Mutating a minibinder against a PqqD family chaperone

The target was a lasso peptide biosynthesis PqqD family chaperone from Gammaproteobacteria.

Target sequence: MSELTLDCKLRRKPDQIFTDMDGDTVMMVPETGNYFGISGTGSRIWELLEAPQSITDIVEQICNEYEVTEQQCQQDTLSFCQSLVDNQLVDIQS

Starting binder: PPNSINIRNGSKGSGPSEQVREAYRRFEAVVASGKKDNAALDEIKRLYEKAIRELPKAIARLVRELLATVEDYQAGRISREELQ

This is the structural model for those sequences.
Amino acid sequence: MSELTLDCKLRRKPDQIFTDMDGDTVMMVPETGNYFGISGTGSRIWELLEAPQSITDIVEQICNEYEVTEQQCQQDTLSFCQSLVDNQLVDIQS
Amino acid sequence: PPNSINIRNGSKGSGPSEQVREAYRRFEAVVASGKKDNAALDEIKRLYEKAIRELPKAIARLVRELLATVEDYQAGRISREELQ
Repeated sequence: MSELTLDCKLRRKPDQIFTDMDGDTVMMVPETGNYFGISGTGSRIWELLEAPQSITDIVEQICNEYEVTEQQCQQDTLSFCQSLVDNQLVDIQS
Repeated sequence: PPNSINIRNGSKGSGPSEQVREAYRRFEAVVASGKKDNAALDEIKRLYEKAIRELPKAIARLVRELLATVEDYQAGRISREELQ
């Protein structure tokens, strides 16, 4: 799948290794040795993805918690979630 | 609020990120074999320990958890079945 849509459901891959560091999330993929930092609303999105979530559901939750336009939130959430997929941190659910 | 993911590529197949990847791969192989290979487990622990000394503090903390799992397995505190 090359590009996410609002209807896509995502979930964190099982057995992800991560920890909280002063409100940020630090993660590692031992299979590749790559590691990542997530900050701001990205950490909140990461929390929500403990369970399967559509991007629409994520956007609704973030908009309820932050003062942003729905359009800006959709764009940012899509872009961020695409990065999570590209870096093999989340799975697309069917 | 804008958000971003800060992606730091691990070392390009060398350095501590490669040590983690290799240790992880070898541990999976040892566990899958079903044989208690203490020499292999000792080498896996050395790889993780070396990586921990060279990785950023927060990442090293995560790698220390991987090391602890190897230690528990070698000591018999967790079984092959529990790792699945």

All structures and outcomes here were computed, and none was measured in an experiment.

The first mutant was Y24F. Think of it as neutral for predicted binding. In the binder's first helix, Y24 lay against the target's loop residues P30 and E31, and phenylalanine did the same, so the hydroxyl appeared dispensable. The starting design remained the baseline, the best so far.

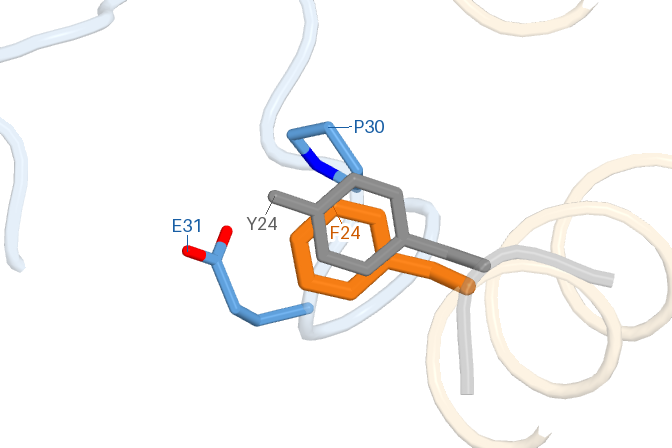
Y24F beside target P30 and E31, with the old side chain gray, the new one orange and target residues blue. Dashes in these pictures mark polar contacts in a single prediction; the discussion ignores those that don't recur across predictions.

Given G10Y, in a binder loop, the mutant was expected to roughly equal the baseline in binding. Glycine had only grazed target Y35. Tyrosine made a backbone hydrogen bond with that residue and lay along target Y35, F36 and G37. The extra contact brought no clear benefit, and glycine stayed.

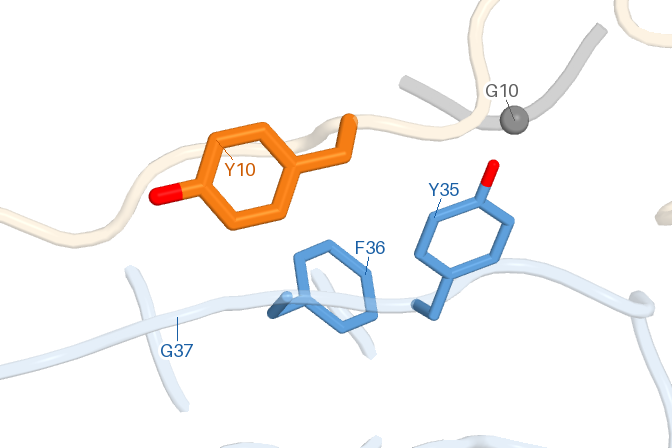
G10Y near target Y35, F36 and G37, with the old binder laid onto the new pose.

Versus the baseline, I59L was predicted to bind worse. In the binder's third helix, both isomers touched target V26, M28 and Y35. With leucine, however, binder V20 lost target M28, and binder L55 and P56 lost target Y35. Moving the side chain's branch point may have unsettled the surrounding packing, and isoleucine was retained.

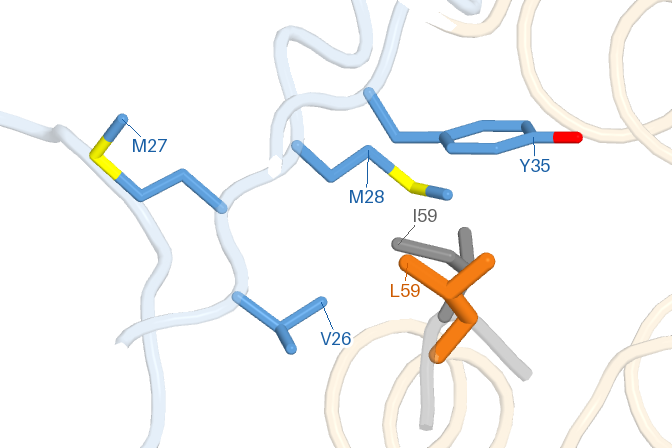
I59L with target V26, M27, M28 and Y35.

The thing to know about A58D is that it left the predicted interaction about the same. Aspartate, also in the third helix, kept alanine's contacts with target M21 and V26. Binder R61 gained target M21, while binder I59 lost target V26. The site may be exposed enough to tolerate a charge, but the mutation was not kept.

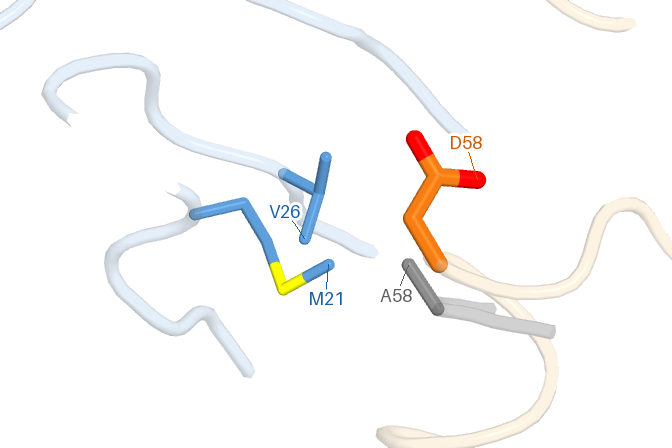
A58D beside target M21 and V26.

Note that L62K was expected to weaken the complex greatly. From the third helix, leucine had covered target I17, F18, T19, V26 and M27, a largely nonpolar patch of strands. The lysine mutant could not be placed reliably on the target. Burying a charge there was probably costly, and the baseline stood.

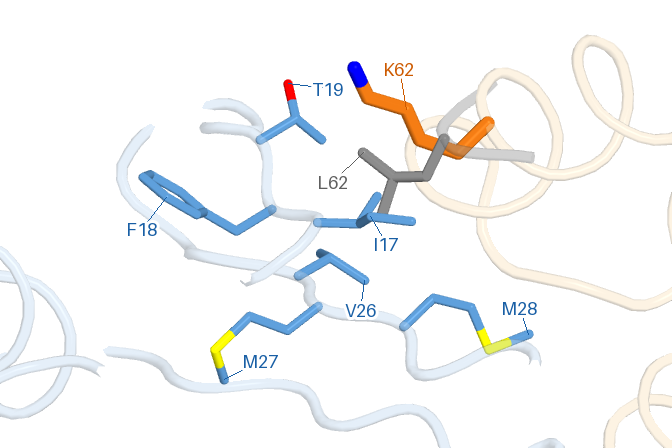
L62K with target I17, F18, T19, V26, M27 and M28.

Think of I5F/R8N/L62V as a large downgrade to predicted binding. In the binder's first strand, I5 had touched target F80, and phenylalanine also reached T41, I45 and D76. R8 had only brushed target Y35, whereas asparagine made a backbone hydrogen bond with target G37. Meanwhile, the shorter V62 kept target I17 and T19 but lost F18, V26 and M27. That loss was a plausible cause, though the three effects could not be separated. All were discarded.

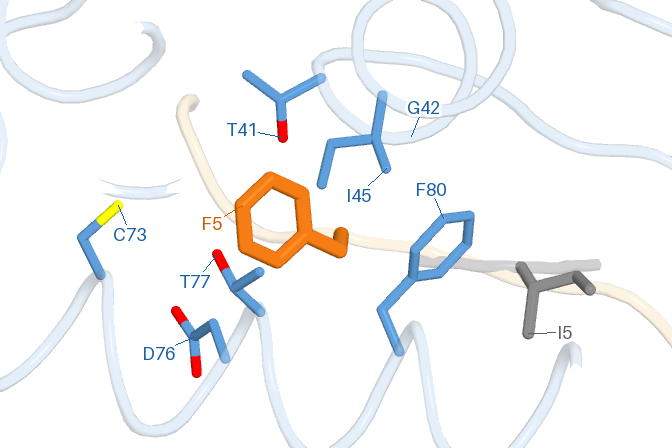
I5F among target T41, G42, I45, D76 and F80, with the old binder laid onto the new pose.

Given I5A, the mutant was expected to surpass the baseline in binding. Alanine still touched target F80, and its backbone now hydrogen-bonded to target T41. Binder S4 also gained a backbone bond with T41, and binder I7 reached F80. The smaller side chain may have let the strand settle closer to the target. This mutant became the baseline.

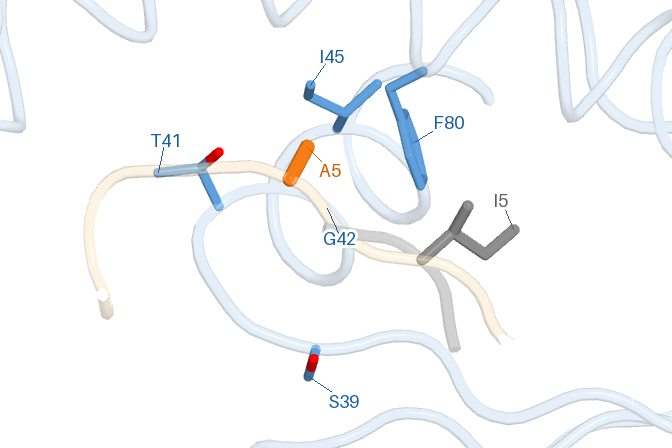
I5A near target S39, T41, G42, I45 and F80, with the old binder laid onto the new pose.

Versus this baseline, A5Q/S17L/I59V was predicted to bind far worse. Q5 lost alanine's contacts with target T41 and F80. In the first helix, L17 still touched target G33 and added Y35, but lacked serine's hydrogen bond to the G33 backbone. V59 kept target Y35 while losing V26 and M28. The binder shifted, and its S4 and G10 each lost a backbone hydrogen bond. No single mutation could be blamed, and none was kept.

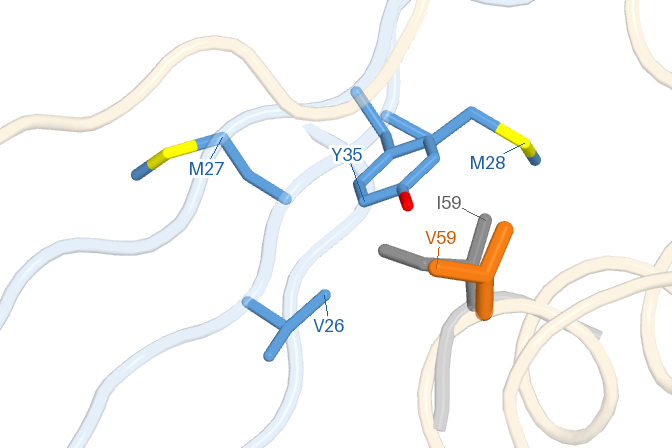
I59V with target V26, M27, M28 and Y35.

The thing to know about N3D/N9D/L62R is that it sharply weakened the predicted interaction. Binder N3, in the opening loop, had touched target Y66 and V68 and hydrogen-bonded to the backbone of E67. Binder N9, in the strand, had rested on target F36. The mutant had no dependable placement, so its contacts could not be read. Arginine on leucine's nonpolar patch recalled L62K, but the aspartates may also have contributed. The baseline stood.

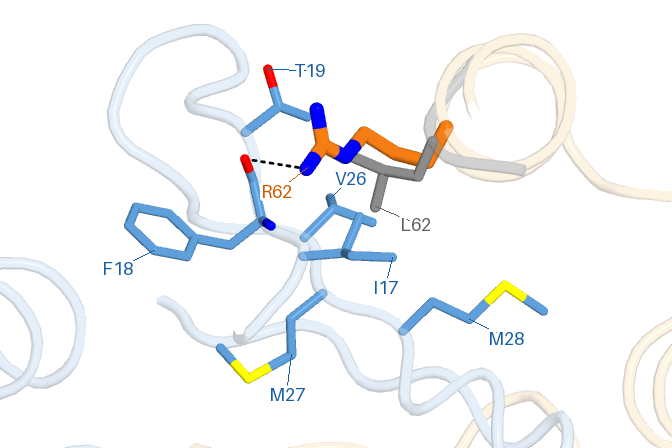
L62R with target I17, F18, T19, V26, M27 and M28.

Note that L66A was expected to weaken the complex greatly. Binder L66, a helical turn beyond L62, had reached target I17 and P30, while alanine made no lasting contact. A methyl group was presumably too short to cover this nonpolar surface, and leucine stayed.

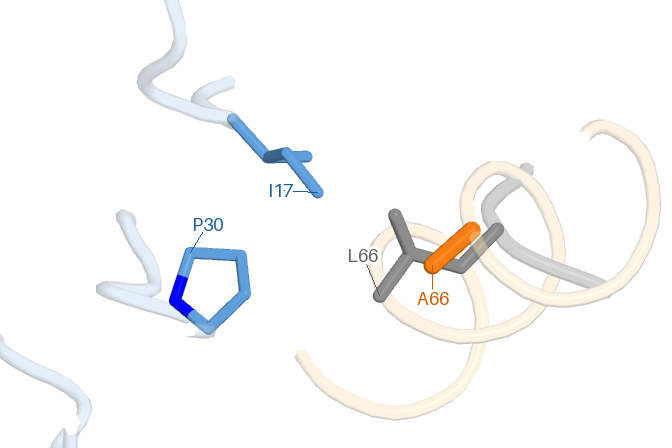
L66A beside target I17 and P30.

Think of G10F as neutral for predicted binding. In this baseline, glycine already made backbone hydrogen bonds with target Y35. Phenylalanine kept the backbone-to-backbone bond and spread over target Y35, F36 and G37. As with tyrosine, the ring offered no clear advantage and was not adopted.

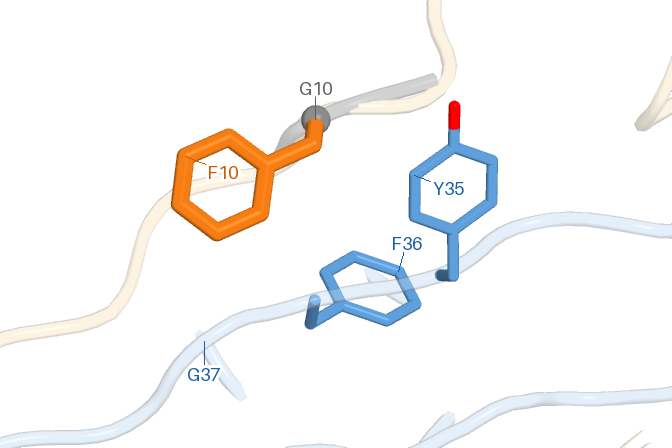
G10F along target Y35, F36 and G37.

Given P56V, the mutant was expected to fall far short of the baseline in binding. Proline, in the loop before the binder's third helix, had touched target Y35. With valine, the binding arrangement became uncertain. That small contact hardly explained so large an effect, and proline's rigid ring may instead have helped position the helix. Proline was retained.

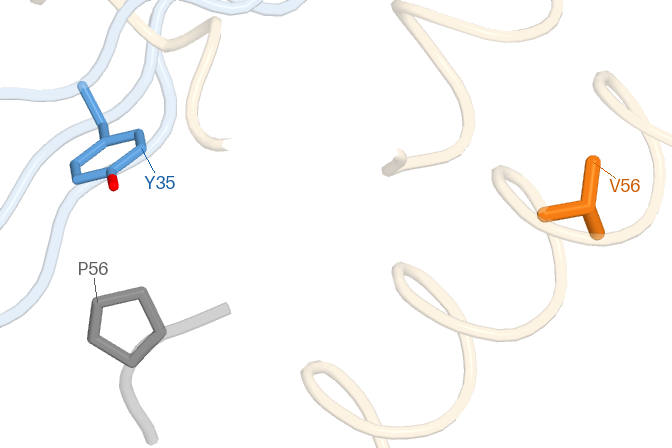
P56V near target Y35, with the mutant laid onto the earlier design's pose.

Versus the baseline, N6R was predicted to bind better. In the binder's strand, asparagine had paired with target S39 backbone to backbone. Arginine preserved that pairing and added a side-chain hydrogen bond to S39. Its greater reach probably helped secure the strand. The new baseline carried I5A/N6R.

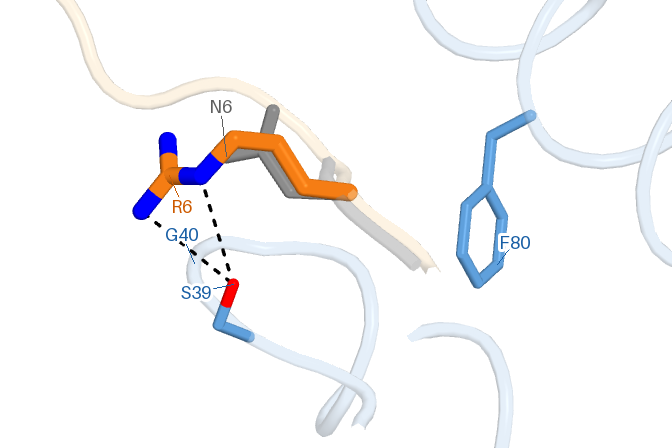
N6R with target S39, G40 and F80.

The thing to know about Q19L/V20M/A32E is that it strengthened the predicted interaction. All three sites were in the binder's first helix, and neither 19 nor 32 held a steady target contact before or after. V20 had touched target M28, and the longer, flexible methionine also reached G33 and Y35. Binder L62 and L66 gained target M28 as binder I59 and V63 lost it. V20M was the likeliest contributor, but it was not tested alone. All three joined the baseline.

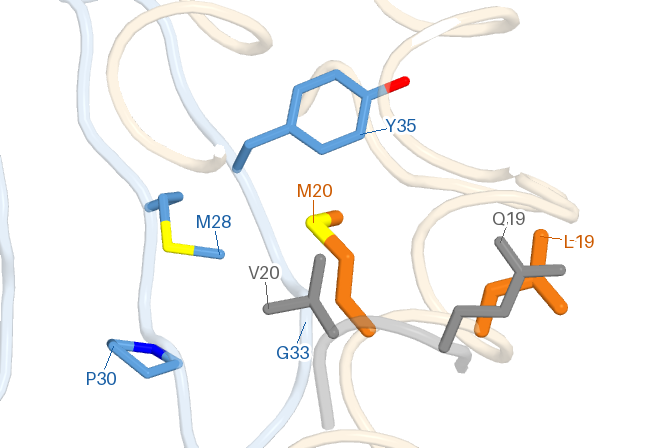
V20M and Q19L, shown with target M28, P30, G33 and Y35.

Note that R6I/R61Y/L62W was expected to weaken the complex greatly. I6 kept the backbone pairing with target S39 but lost arginine's side-chain bond. In the third helix, R61 had skimmed target T19 and D20, and tyrosine found no stable contact. W62 retained only target I17 and F18 from leucine's patch, and binder L66 lost target I17. The blame could not be divided, and the baseline stood.

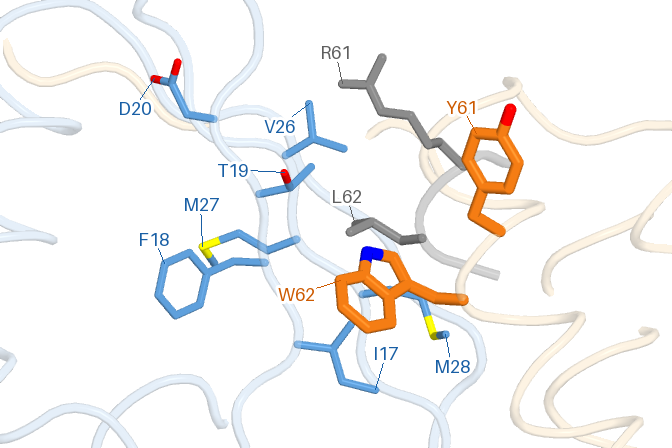
L62W and R61Y with target I17, F18, T19, D20, V26, M27 and M28.

Think of L62W alone as a downgrade to predicted binding, though a milder one than the triple mutant. Tryptophan touched the same target residues as leucine: I17, F18, T19, V26, M27 and M28. Binder I59 regained target M28, but binder S17, M20 and A58 lost their packing against target G33, Y35 and V26, respectively. The bulky ring may have nudged the helices away, so leucine stayed.

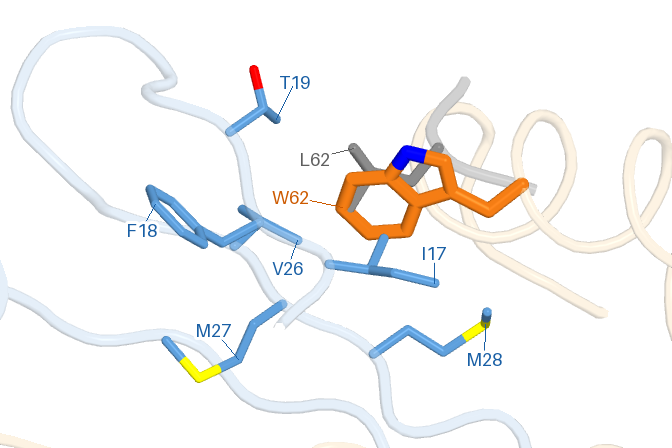
L62W against target I17, F18, T19, V26, M27 and M28.

The best design overall carried I5A/N6R/Q19L/V20M/A32E. It was predicted to bind far better than the starting design, with a confidently modelled interface.

Final binder: PPNSARIRNGSKGSGPSELMREAYRRFEAVVESGKKDNAALDEIKRLYEKAIRELPKAIARLVRELLATVEDYQAGRISREELQ

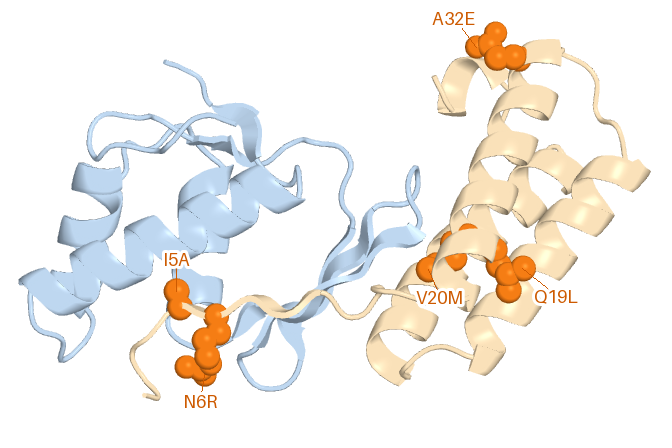
The final complex, with the target pale blue, the binder pale orange and side chains that differ from the start as orange spheres.

For this target, the predictions favored a binder whose residues 4 to 10 made backbone hydrogen bonds with target T41, S39, G37 and Y35. That stretch did best with a small alanine at 5, beside target F80, and an arginine at 6 that could bond to target S39. Aromatic rings at binder position 10 added contact without a clear gain.

The predictions also favored well-fitted nonpolar side chains on the binder's helices: leucine at 62 over the target's I17 to T19 and V26 to M28, leucine at 66 against target I17 and P30, and isoleucine at 59 against target V26 and Y35. Methionine at 20 was favored too, although only alongside two other mutations. Binder position 24 accepted tyrosine or phenylalanine, and 58 accepted alanine or aspartate. The changes they argued against were charge or extra bulk at 62, shortening 66 to alanine, leucine at 59, and valine in place of the proline at 56.